# Reading a nanobody interface on DNA gyrase subunit A

The surface in question is a mostly helical face of DNA gyrase subunit A from Pseudonocardia, possibly a single domain of the protein. Gyrase is the bacterial enzyme that introduces negative supercoils into DNA. The binder is a nanobody that covers this face mainly with its second and third binding loops, CDR2 and CDR3. Every structure and every change in binding described here is computed, not measured.

Target sequence: MRPEGPQFSPEEHAEQLRLARERLAQLESLDLALGRWREVVEAIAASANRAEAVAALRGLLGVDENGAHSIVQLQWARLTRDTVGHIRQEIEEIRRDIDQLGG

Starting nanobody: QVQLQESGGGLVQPGGSLRLSCAASGLTSSIKYMGWFRQAPGKEREFVAMISEGSGTADYADSVKGRFTISRDNGKNTVYLQMDSLKPEDTAVYYCAAGSGSPIYFYRAKFIDSWGQGTQVTVSS

In silico complex, binder last:
């Protein structure tokens, strides 16, 4: 059983909210990329290296650098519908956590 | 009951690489995240990386993004931490961790359900 509400100092609370928002943005970037997977694969394949792929994905999808890096690291096995379902469940979970933290 | 055993630590020069392994047994469906924390002498145990057991997606502390990569073995319940471009600041005991709560709890050591015994990583010239 997880703890009844986190016992965070003010600094810890702000940090946890920041981390939760960053994780949410990352998951939303992955969800977006999986919905447009063909464009993503084409952009990566057209890039000379990882840095170019990251830049291309930021432009293509409007995601931040952390999101683009996460997309480039995504394994092909993660294109399955199970993974998409799990990502969407995790998005819902982290959104509830952010709401609980007052964000 | 969850049991975690780390291996792969050692002494390496700055700029070098190491790969840590964590063999897990007794994992239940309640475990949602696995990952790595580290503790330098005189400091608190800090989050390094995590991987979702459901989606396989990962997250990293700012200080290691771009240099460390967490991954897992398909079906063997082994988690890896590939550490590249190592710096003296990475010197610490590295702990494998397993957590059952939502991701916001995995970022802090006090909410971790299970720990390994730790493996020493020393980055020195």
């Amino acid at each position: 059983m997880r703890p009844e509400g986190p016992q965070f100092s003010p600094e810890e609370h702000a940090e946890q909210l920041r981390l939760a928002r960053e994780r949410l943005a990352q998951l939303e970037s992955l969800d977006l990329a999986l919905g447009r997977w063909r464009e993503v694969v084409e952009a990566i394949a057209a890039s000379a290296n990882r840095a170019e792929a990251v830049a291309a994905l930021r432009g293509l999808l409007g995601v931040d650098e952390n999101g683009a890096h996460s997309i480039v690291q995504l394994q092909w096995a993660r294109l399955t519908r199970d993974t998409v379902g799990h990502i969407r469940q995790e998005i819902e979970e982290i959104r509830r956590d952010i709401d609980q933290l007052g964000g | 009951q969850v049991q975690l055993q780390e291996s792969g630590g050692g002494l390496v020069q700055p700029g070098g690489s190491l790969r840590l392994s964590c063999a897990a047994s007794g994992l239940t469906s309640s475990i949602k995240y696995m990952g790595w924390f580290r503790q330098a002498p005189g400091k608190e145990r800090e989050f390094v990386a995590m991987i979702s057991e459901g989606s396989g997606t990962a997250d990293y502390a700012d200080s290691v993004k771009g240099r460390f990569t967490i991954s897992r073995d398909n079906g063997k319940n082994t988690v890896y931490l590939q550490m590249d471009s190592l710096k003296p600041e990475d010197t610490a005991v590295y702990y494998c961790a397993a957590g059952s709560g939502s991701p916001i709890y995995f970022y802090r050591a006090k909410f971790i359900d299970s720990w390994g015994q730790g493996t020493q990583v020393t980055v020195s010239s």

Residues are numbered sequentially along each chain.

The target's site mixes three kinds of chemistry. Acidic residues E12, E22, E90, E93 and D97 line the helices. Basic residues R18, R23 and R78 sit among them. Greasy side chains, including L19, L27, L30, I87 and L101, fill the spaces between. In the starting model, the binder's CDR2 lies near R23, H86 and E90, while its CDR3 reaches E93, D97, Q16 and the loop around P6 and F8.

Each round poses a substitution against the template, meaning the best design so far. A substitution joins the template only if it is predicted to improve binding.

## 1. I104V

Does the nanobody with I104V, a CDR3 substitution, bind the target more or less avidly than the template?

Prediction: equally avidly, so the template stays as it is. I104 packs against D97 and L101 of the target, and its backbone hydrogen-bonds to Q16. V104 keeps the backbone bond and the D97 contact but loses L101. Elsewhere, the backbone of G56 gains a hydrogen bond to R78. Valine is only slightly smaller and just as greasy, which probably explains the small effect.

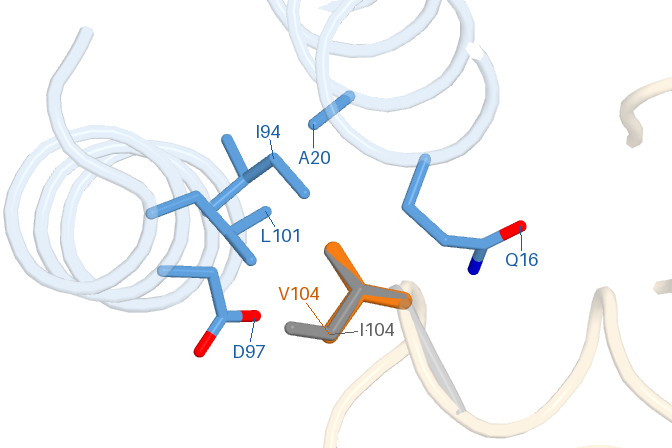
Close-up of I104V near target residues Q16, D97 and L101, with the old side chain in gray, the new one in orange and the target's residues in blue. Only one of the repeated predictions is pictured each time, with dashes for its possible hydrogen bonds; the text follows the consensus of the predictions, so the two can differ.

## 2. G54R

Is it correct to say that G54R, in CDR2, outperforms the template?

Prediction: correct; it outperforms the template and becomes the new one. G54 has no side chain to offer and hardly meets H86 and E90. R54 packs on both, forms salt bridges with E90 and E93, and adds a backbone hydrogen bond to H86. Some contacts go, including S102 on E93 and I104 on L101. The likely reason for the gain is charge: a positive side chain now faces two acids.

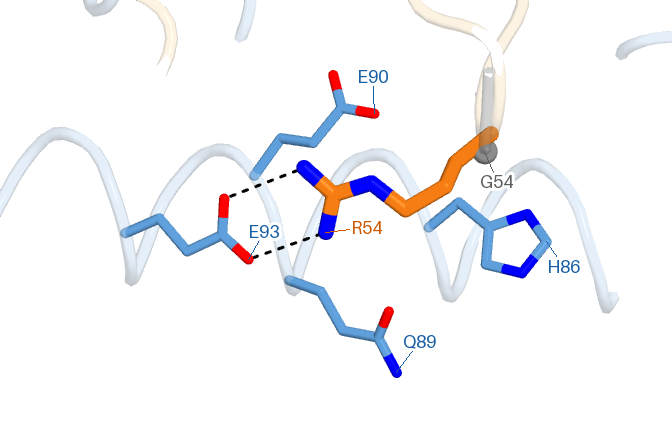
Close-up of G54R near target residues H86, Q89, E90 and E93.

## 3. F111I

How would you describe the impact of F111I, near the end of CDR3, on binding?

Prediction: negative, most likely, and the template is kept. F111 packs on P3 and F8 of the target; I111 packs on P6 and F8 instead. Nearby, I104 loses F8 but gains L101, and R108 loses its hydrogen bond to Q16. Isoleucine is greasy but not aromatic, so it may be a poorer partner for this proline- and phenylalanine-containing stretch.

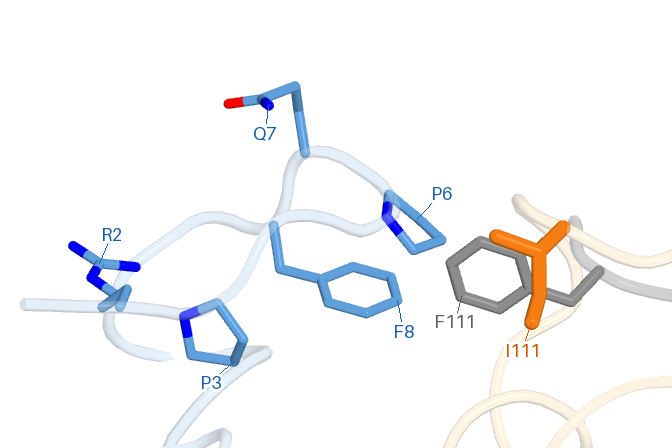
Close-up of F111I near target residues P3, P6 and F8.

## 4. I104T

Characterise the effect of I104T, in CDR3, on binding to the target.

Prediction: unfavourable; binding suffers, and I104 stays in the template. I104 packs on F8, A20 and D97. T104 gives up F8, keeps A20, touches I94 and hydrogen-bonds to D97, while the backbone bond to Q16 survives. S55 also loses its backbone bond to R78, and R108 its packing on E12. On this background, the new polar contact apparently does not repay the lost greasy surface.

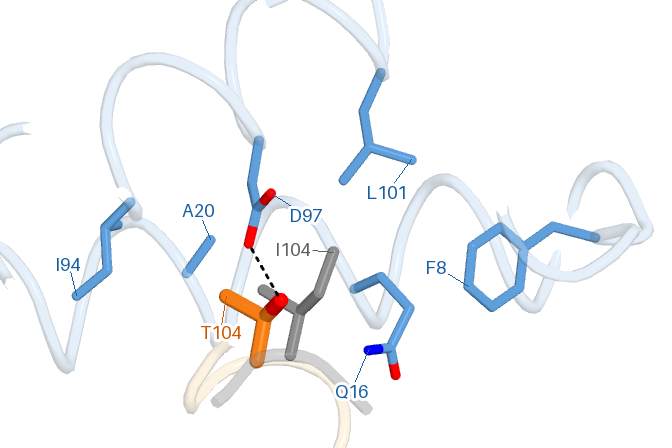
Close-up of I104T near target residues F8, Q16, A20, I94 and D97.

## 5. S102L

How would binding shift if the template took on S102L, in CDR3?

Prediction: it would likely weaken, so S102 remains. The serine hydrogen-bonds to D97 on the target; the leucine scarcely meets that residue. New packing by D59 on R23 and by I104 on L101 does not offset the predicted loss. Leucine cannot hydrogen-bond through its side chain, which makes it a poor match for an acid.

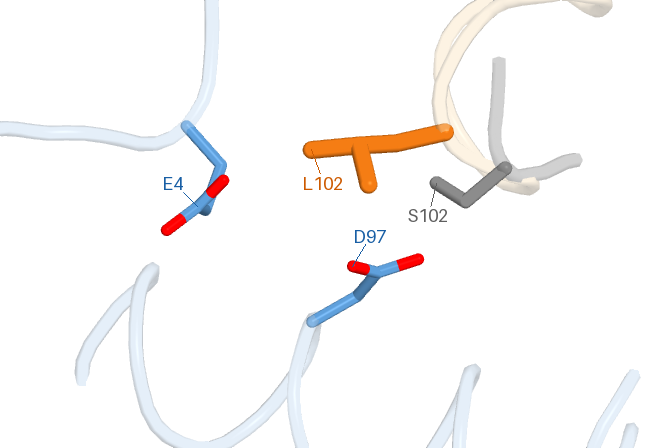
Close-up of S102L near target residues E4 and D97.

## 6. S55T + R108N

Does the variant carrying S55T in CDR2 and R108N in CDR3 bind more or less avidly than the template?

Prediction: far less avidly; neither substitution is kept. S55 hydrogen-bonds to E90 and packs on H86. T55 loses the E90 bond but packs on H86 and I87, and its backbone still bonds to R78. R108 has a salt bridge with E12 and a hydrogen bond to Q16, whereas N108 makes only faint contact with either. The loss of a charged partner for E12 may contribute, but the two changes cannot be separated here.

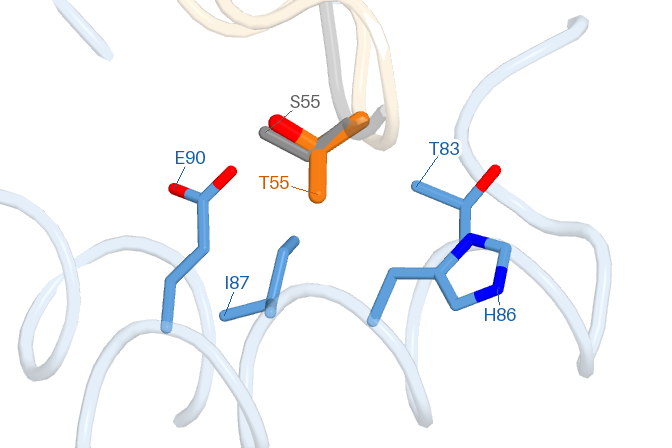
Close-up of S55T near target residues T83, H86, I87 and E90.

## 7. R54H

Is it correct to say that R54H, in CDR2, outperforms the template?

Prediction: incorrect; it underperforms, and R54 stays. The arginine packs on H86 and E90 and forms salt bridges with E90 and E93. The histidine retains only the packing on H86, although the backbone of G56 gains a bond to R78. Histidine is shorter and usually carries less positive charge than arginine, a plausible reason for the predicted drop.

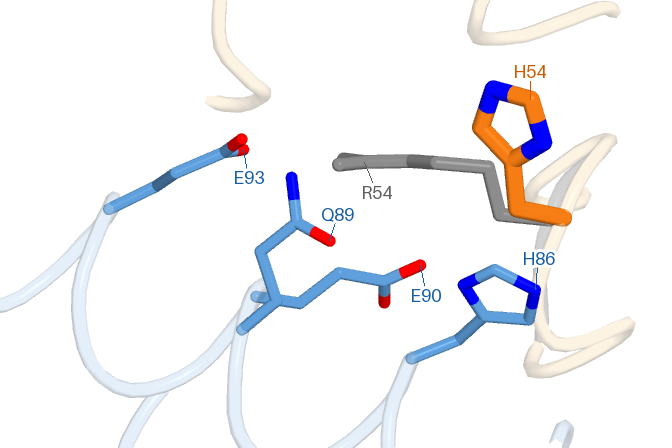
Close-up of R54H near target residues H86, Q89, E90 and E93.

## 8. R54S + S55A + K110M

How would you describe the impact of R54S and S55A in CDR2, together with K110M in CDR3?

Prediction: strongly negative, most likely, leaving the template unchanged. In the template, R54 pairs with E90 and E93, S55 hydrogen-bonds to E90, and K110 forms a salt bridge with E12. The model of the variant is too uncertain for its new contacts to be read. Still, the set removes two positive charges from beside target acids, which fits the predicted loss without showing which substitution matters most.

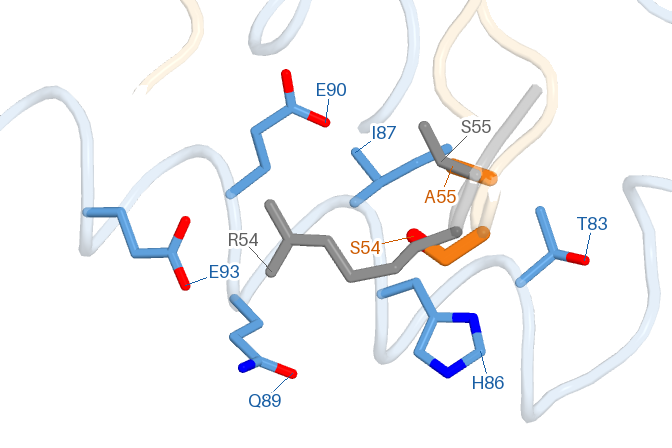
Close-up of R54S and S55A near target residues H86, E90 and E93.

## 9. R54W + I104F

Characterise the effect of R54W in CDR2 combined with I104F in CDR3.

Prediction: highly unfavourable; binding suffers badly, and both template residues are retained. W54 still packs on H86 and adds Q89, but the salt bridges with E90 and E93 are gone. F104 keeps its contacts with F8, A20 and D97, and adds Q16, I98 and L101. Extra aromatic surface evidently does not rescue the pair, perhaps because the charge at position 54 is missing.

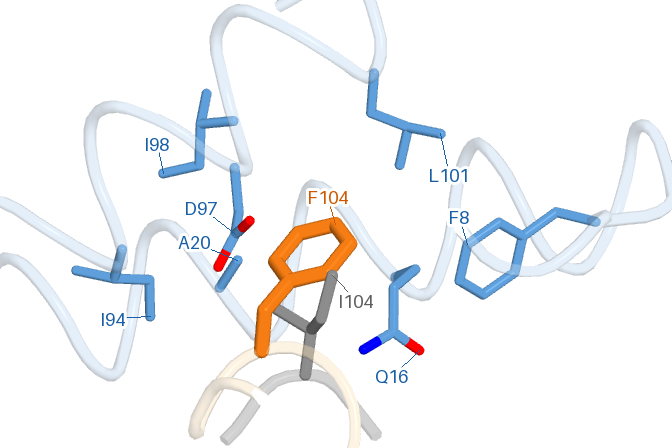
Close-up of I104F near target residues F8, Q16, A20, D97, I98 and L101.

## 10. R54F + Y107G + R108M

How would binding shift if the template took on R54F in CDR2, plus Y107G and R108M in CDR3?

Prediction: it would probably weaken by a wide margin, so all three are dropped. The template's R54 meets E90 and E93, Y107 packs on L19, and R108 pairs with E12. No trustworthy arrangement emerges for the variant, so its contacts explain little. The substitutions do remove two positive charges and one aromatic ring, a reasonable but unseparated set of suspects.

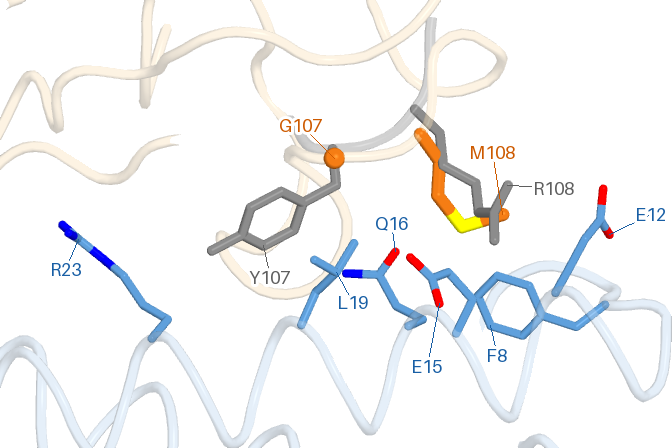
Close-up of Y107G and R108M near target residues F8, E12, Q16 and L19.

## 11. P103F + Y107F

Does the variant with P103F and Y107F, both in CDR3, bind more or less avidly than the template?

Prediction: equally avidly, and the template does not change. P103 only grazes I94 and D97, while F103 packs on L19, R23 and I94. F107 keeps the tyrosine's packing on L19. The backbone of S55 gains a bond to E90, but M50 loses R23. Tyrosine and phenylalanine share an aromatic ring, which may be why the L19 contact persists.

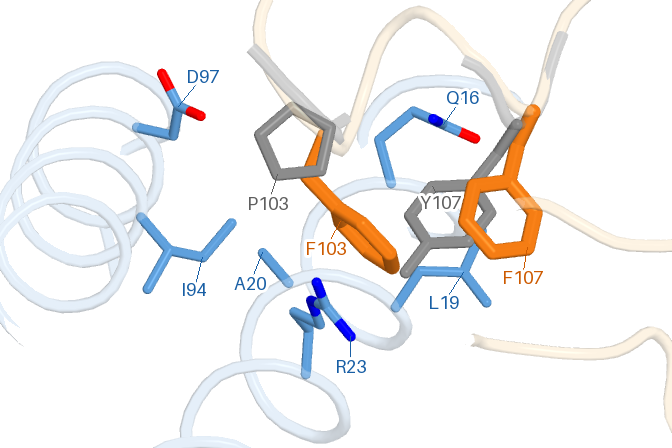
Close-up of P103F and Y107F near target residues L19, R23 and I94.

## 12. S102N + P103A + I104T

Is it correct to say that S102N, P103A and I104T, three neighbours in CDR3, together outperform the template?

Prediction: correct; the trio outperforms it, and all three are carried forward. N102 keeps the hydrogen bond to D97 and adds packing on E93 and D97. A103, like the proline, makes only light contact. T104 gives up F8 and A20 but hydrogen-bonds to D97, keeping its backbone bond to Q16. More polar contact with D97 may help. Since I104T alone is predicted to be harmful in round 4, its value seems to depend on its neighbours.

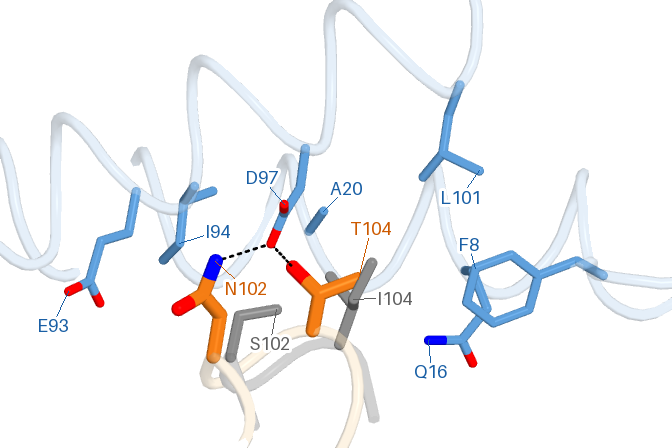
Close-up of S102N and I104T near target residues Q16, A20, E93 and D97.

## 13. Y107H + K110N

How would you describe the impact of Y107H and K110N, both in CDR3?

Prediction: negative, most likely, so neither enters the template. H107 still packs on L19, as the tyrosine does. K110 loses its salt bridge with E12, and N110 finds no lasting partner. R108 also loses its hydrogen bond and packing with Q16. Asparagine has no charge to offer E12, one possible reason, though the pair leaves the blame undivided.

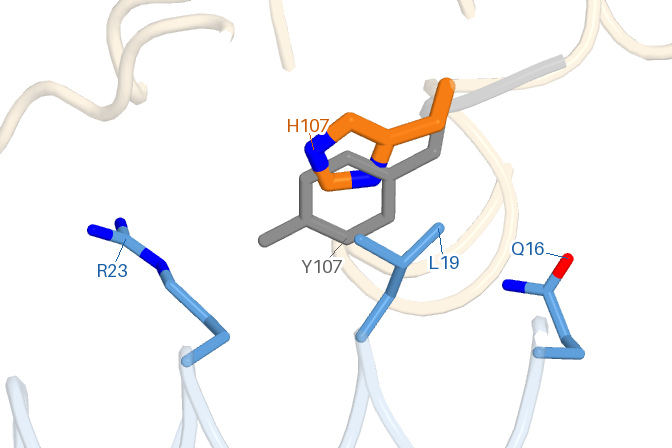
Close-up of Y107H near target residues Q16, L19 and R23.

## 14. T57I + K110S

Characterise the effect of T57I in CDR2 together with K110S in CDR3.

Prediction: favourable; binding improves, and both substitutions join the template. T57 hydrogen-bonds to R23 and packs on L27, L30 and I87. I57 keeps that packing, and its backbone now bonds to R23. S110 loses the salt bridge with E12, and F111 lets go of P6 and F8, but K65 gains a salt bridge with E22. A greasier side chain suits the leucine and isoleucine pocket, though the pair shares any credit.

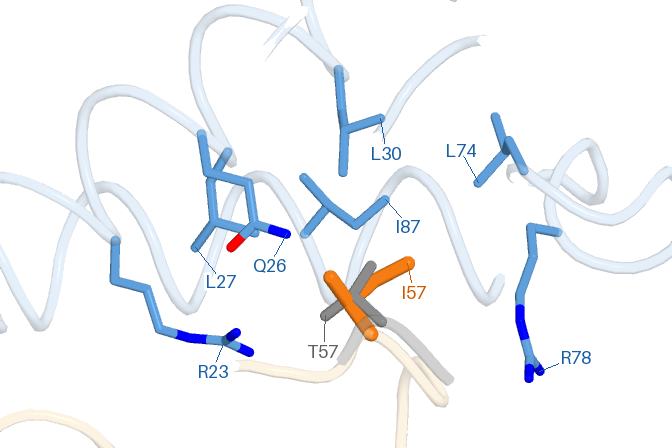
Close-up of T57I near target residues R23, L27, L30 and I87.

## 15. S55M

How would binding shift if the template took on S55M, in CDR2?

Prediction: it would likely weaken, and S55 is retained. M55 keeps the backbone bond to R78 and even adds packing on H86, I87 and E90. Yet the neighbouring I57 and A58 both lose backbone hydrogen bonds to R23, while D59 turns its packing on R23 into a salt bridge. The larger side chain may disturb the loop around it.

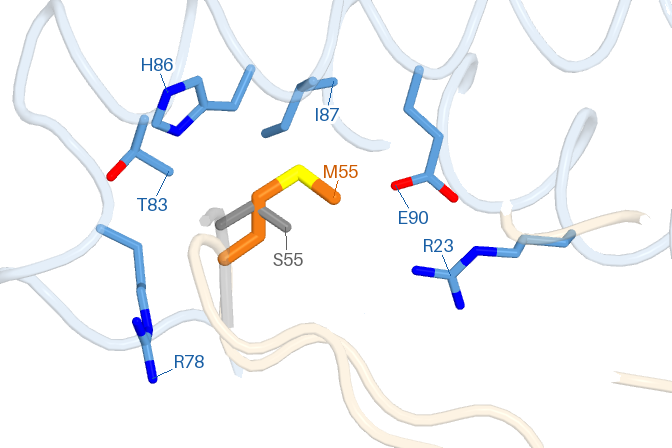
Close-up of S55M near target residues R23, R78, H86, I87 and E90.

## 16. N102P

Does the N102P variant, altered in CDR3, bind more or less avidly than the template?

Prediction: far less avidly, so N102 stays. The asparagine hydrogen-bonds to D97 and packs on D97 and E93; the proline hardly reaches D97. T104 also loses its bond to D97, and K32 and K65 lose their salt bridges with E93 and E22. Proline's side chain cannot hydrogen-bond, which probably accounts for part of the large predicted loss.

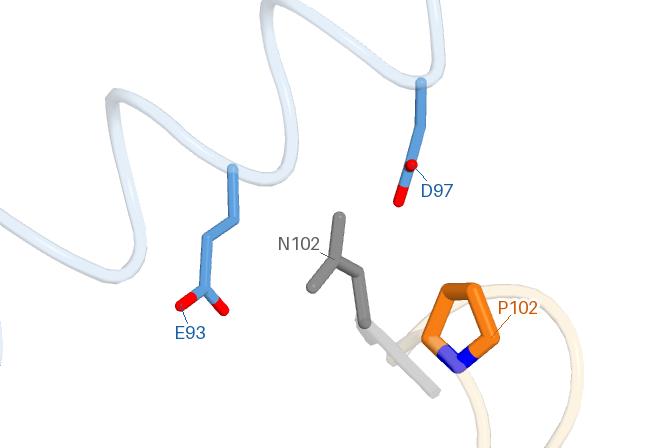
Close-up of N102P near target residues E93 and D97.

## 17. R54I

Is it correct to say that R54I, in CDR2, outperforms the template?

Prediction: incorrect; it underperforms, and the arginine remains. The contacts explain this only partly: in the current template R54 packs on H86 without the earlier salt bridges, and I54 packs there too. The backbone of A58 loses its bond to R23, while D59 gains a salt bridge with it. Losing a positive charge near E90 and E93 may still matter.

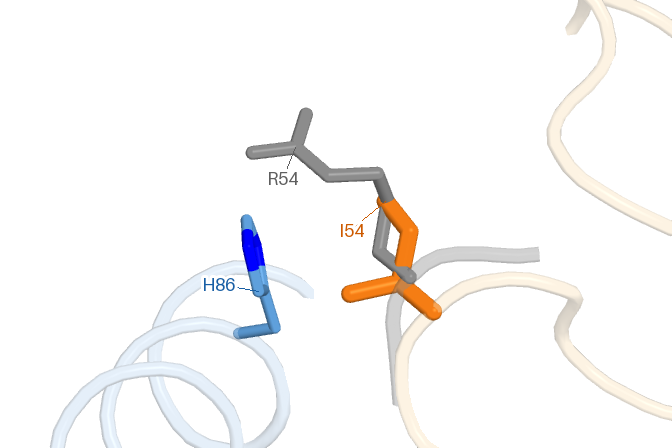
Close-up of R54I near target residue H86.

## 18. Y33K + G56W + F111R

How would you describe the impact of Y33K in CDR1, G56W in CDR2 and F111R in CDR3?

Prediction: strongly negative, most likely; the template is unchanged. K33 replaces the tyrosine's hydrogen bond and packing on E90 with a salt bridge. W56 packs on R78, and R111 packs on F8, so each new residue has a partner. However, K32 loses E93, K65 loses E22 and N102 loses its packing on E93. Added positive charge and bulk may unsettle the existing pairs, but no single substitution can be blamed.

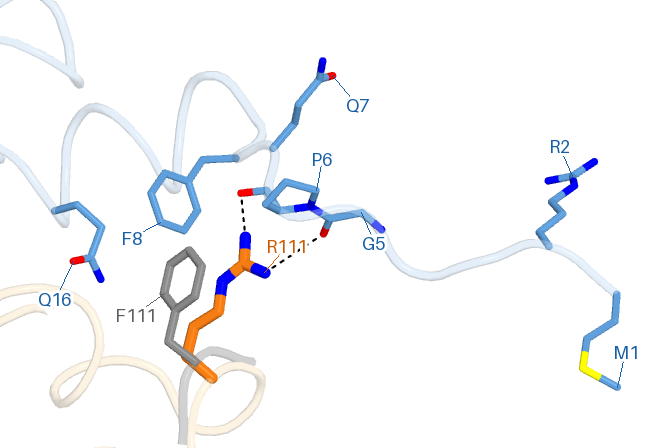
Close-up of F111R near target residues M1, P6, F8 and Q16.

## 19. R108F

Characterise the effect of R108F, in CDR3, on binding to the target.

Prediction: neutral; binding is essentially unaltered, and the template keeps R108. The arginine's salt bridge with E12 and hydrogen bond to Q16 disappear. In return, F108 packs on F8, E15, Q16 and L19. F111 gains G5 and P6, while K65 loses its salt bridge with E22. Aromatic packing seems to compensate for the lost charge here.

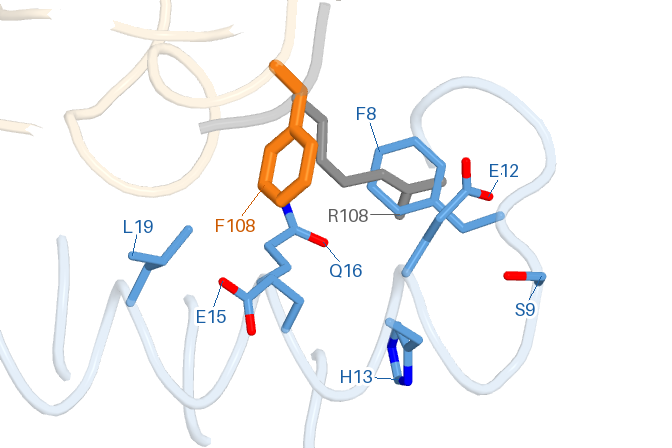
Close-up of R108F near target residues F8, E12, E15, Q16 and L19.

## The resulting design

The best design is the template from round 14, carrying G54R, T57I, S102N, P103A, I104T and K110S. It is predicted to bind far better than the starting nanobody.

Final nanobody: QVQLQESGGGLVQPGGSLRLSCAASGLTSSIKYMGWFRQAPGKEREFVAMISERSGIADYADSVKGRFTISRDNGKNTVYLQMDSLKPEDTAVYYCAAGSGNATYFYRASFIDSWGQGTQVTVSS

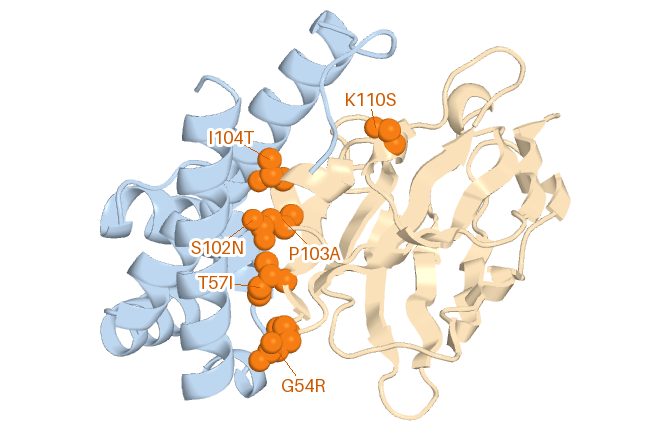
The whole final complex, with the target in pale blue, the binder in pale orange and the side chains that differ from the start as orange spheres.

## What this target wants from a binder

The predictions favor matching each part of the surface with its own chemistry. At position 54, beside E90 and E93, they favor arginine: glycine, histidine and isoleucine each fare worse in direct comparisons, and serine, phenylalanine and tryptophan appear only in losing combinations.

At 102, facing D97, they favor a small polar side chain. Serine works and asparagine belongs to an improving trio, whereas leucine and proline fail alone. Position 104 depends on context: valine is neutral, and threonine loses alone but belongs to that same trio. Its backbone bond to Q16 persists in every variant tried.

At 57, a greasy side chain suits L27, L30 and I87, though isoleucine's benefit is not isolated from K110S. Serine is the safest choice at 55, since methionine loses alone. Position 107 favors an aromatic ring against L19, and 108 accepts either arginine or phenylalanine. At 111, phenylalanine is preferred to isoleucine.

What to avoid, on these predictions, is giving up the positive charge at 54, placing a side chain that cannot hydrogen-bond at 102, or adding bulk at 55. More contacts alone are no guarantee: several variants gain packing and are still predicted to bind less well.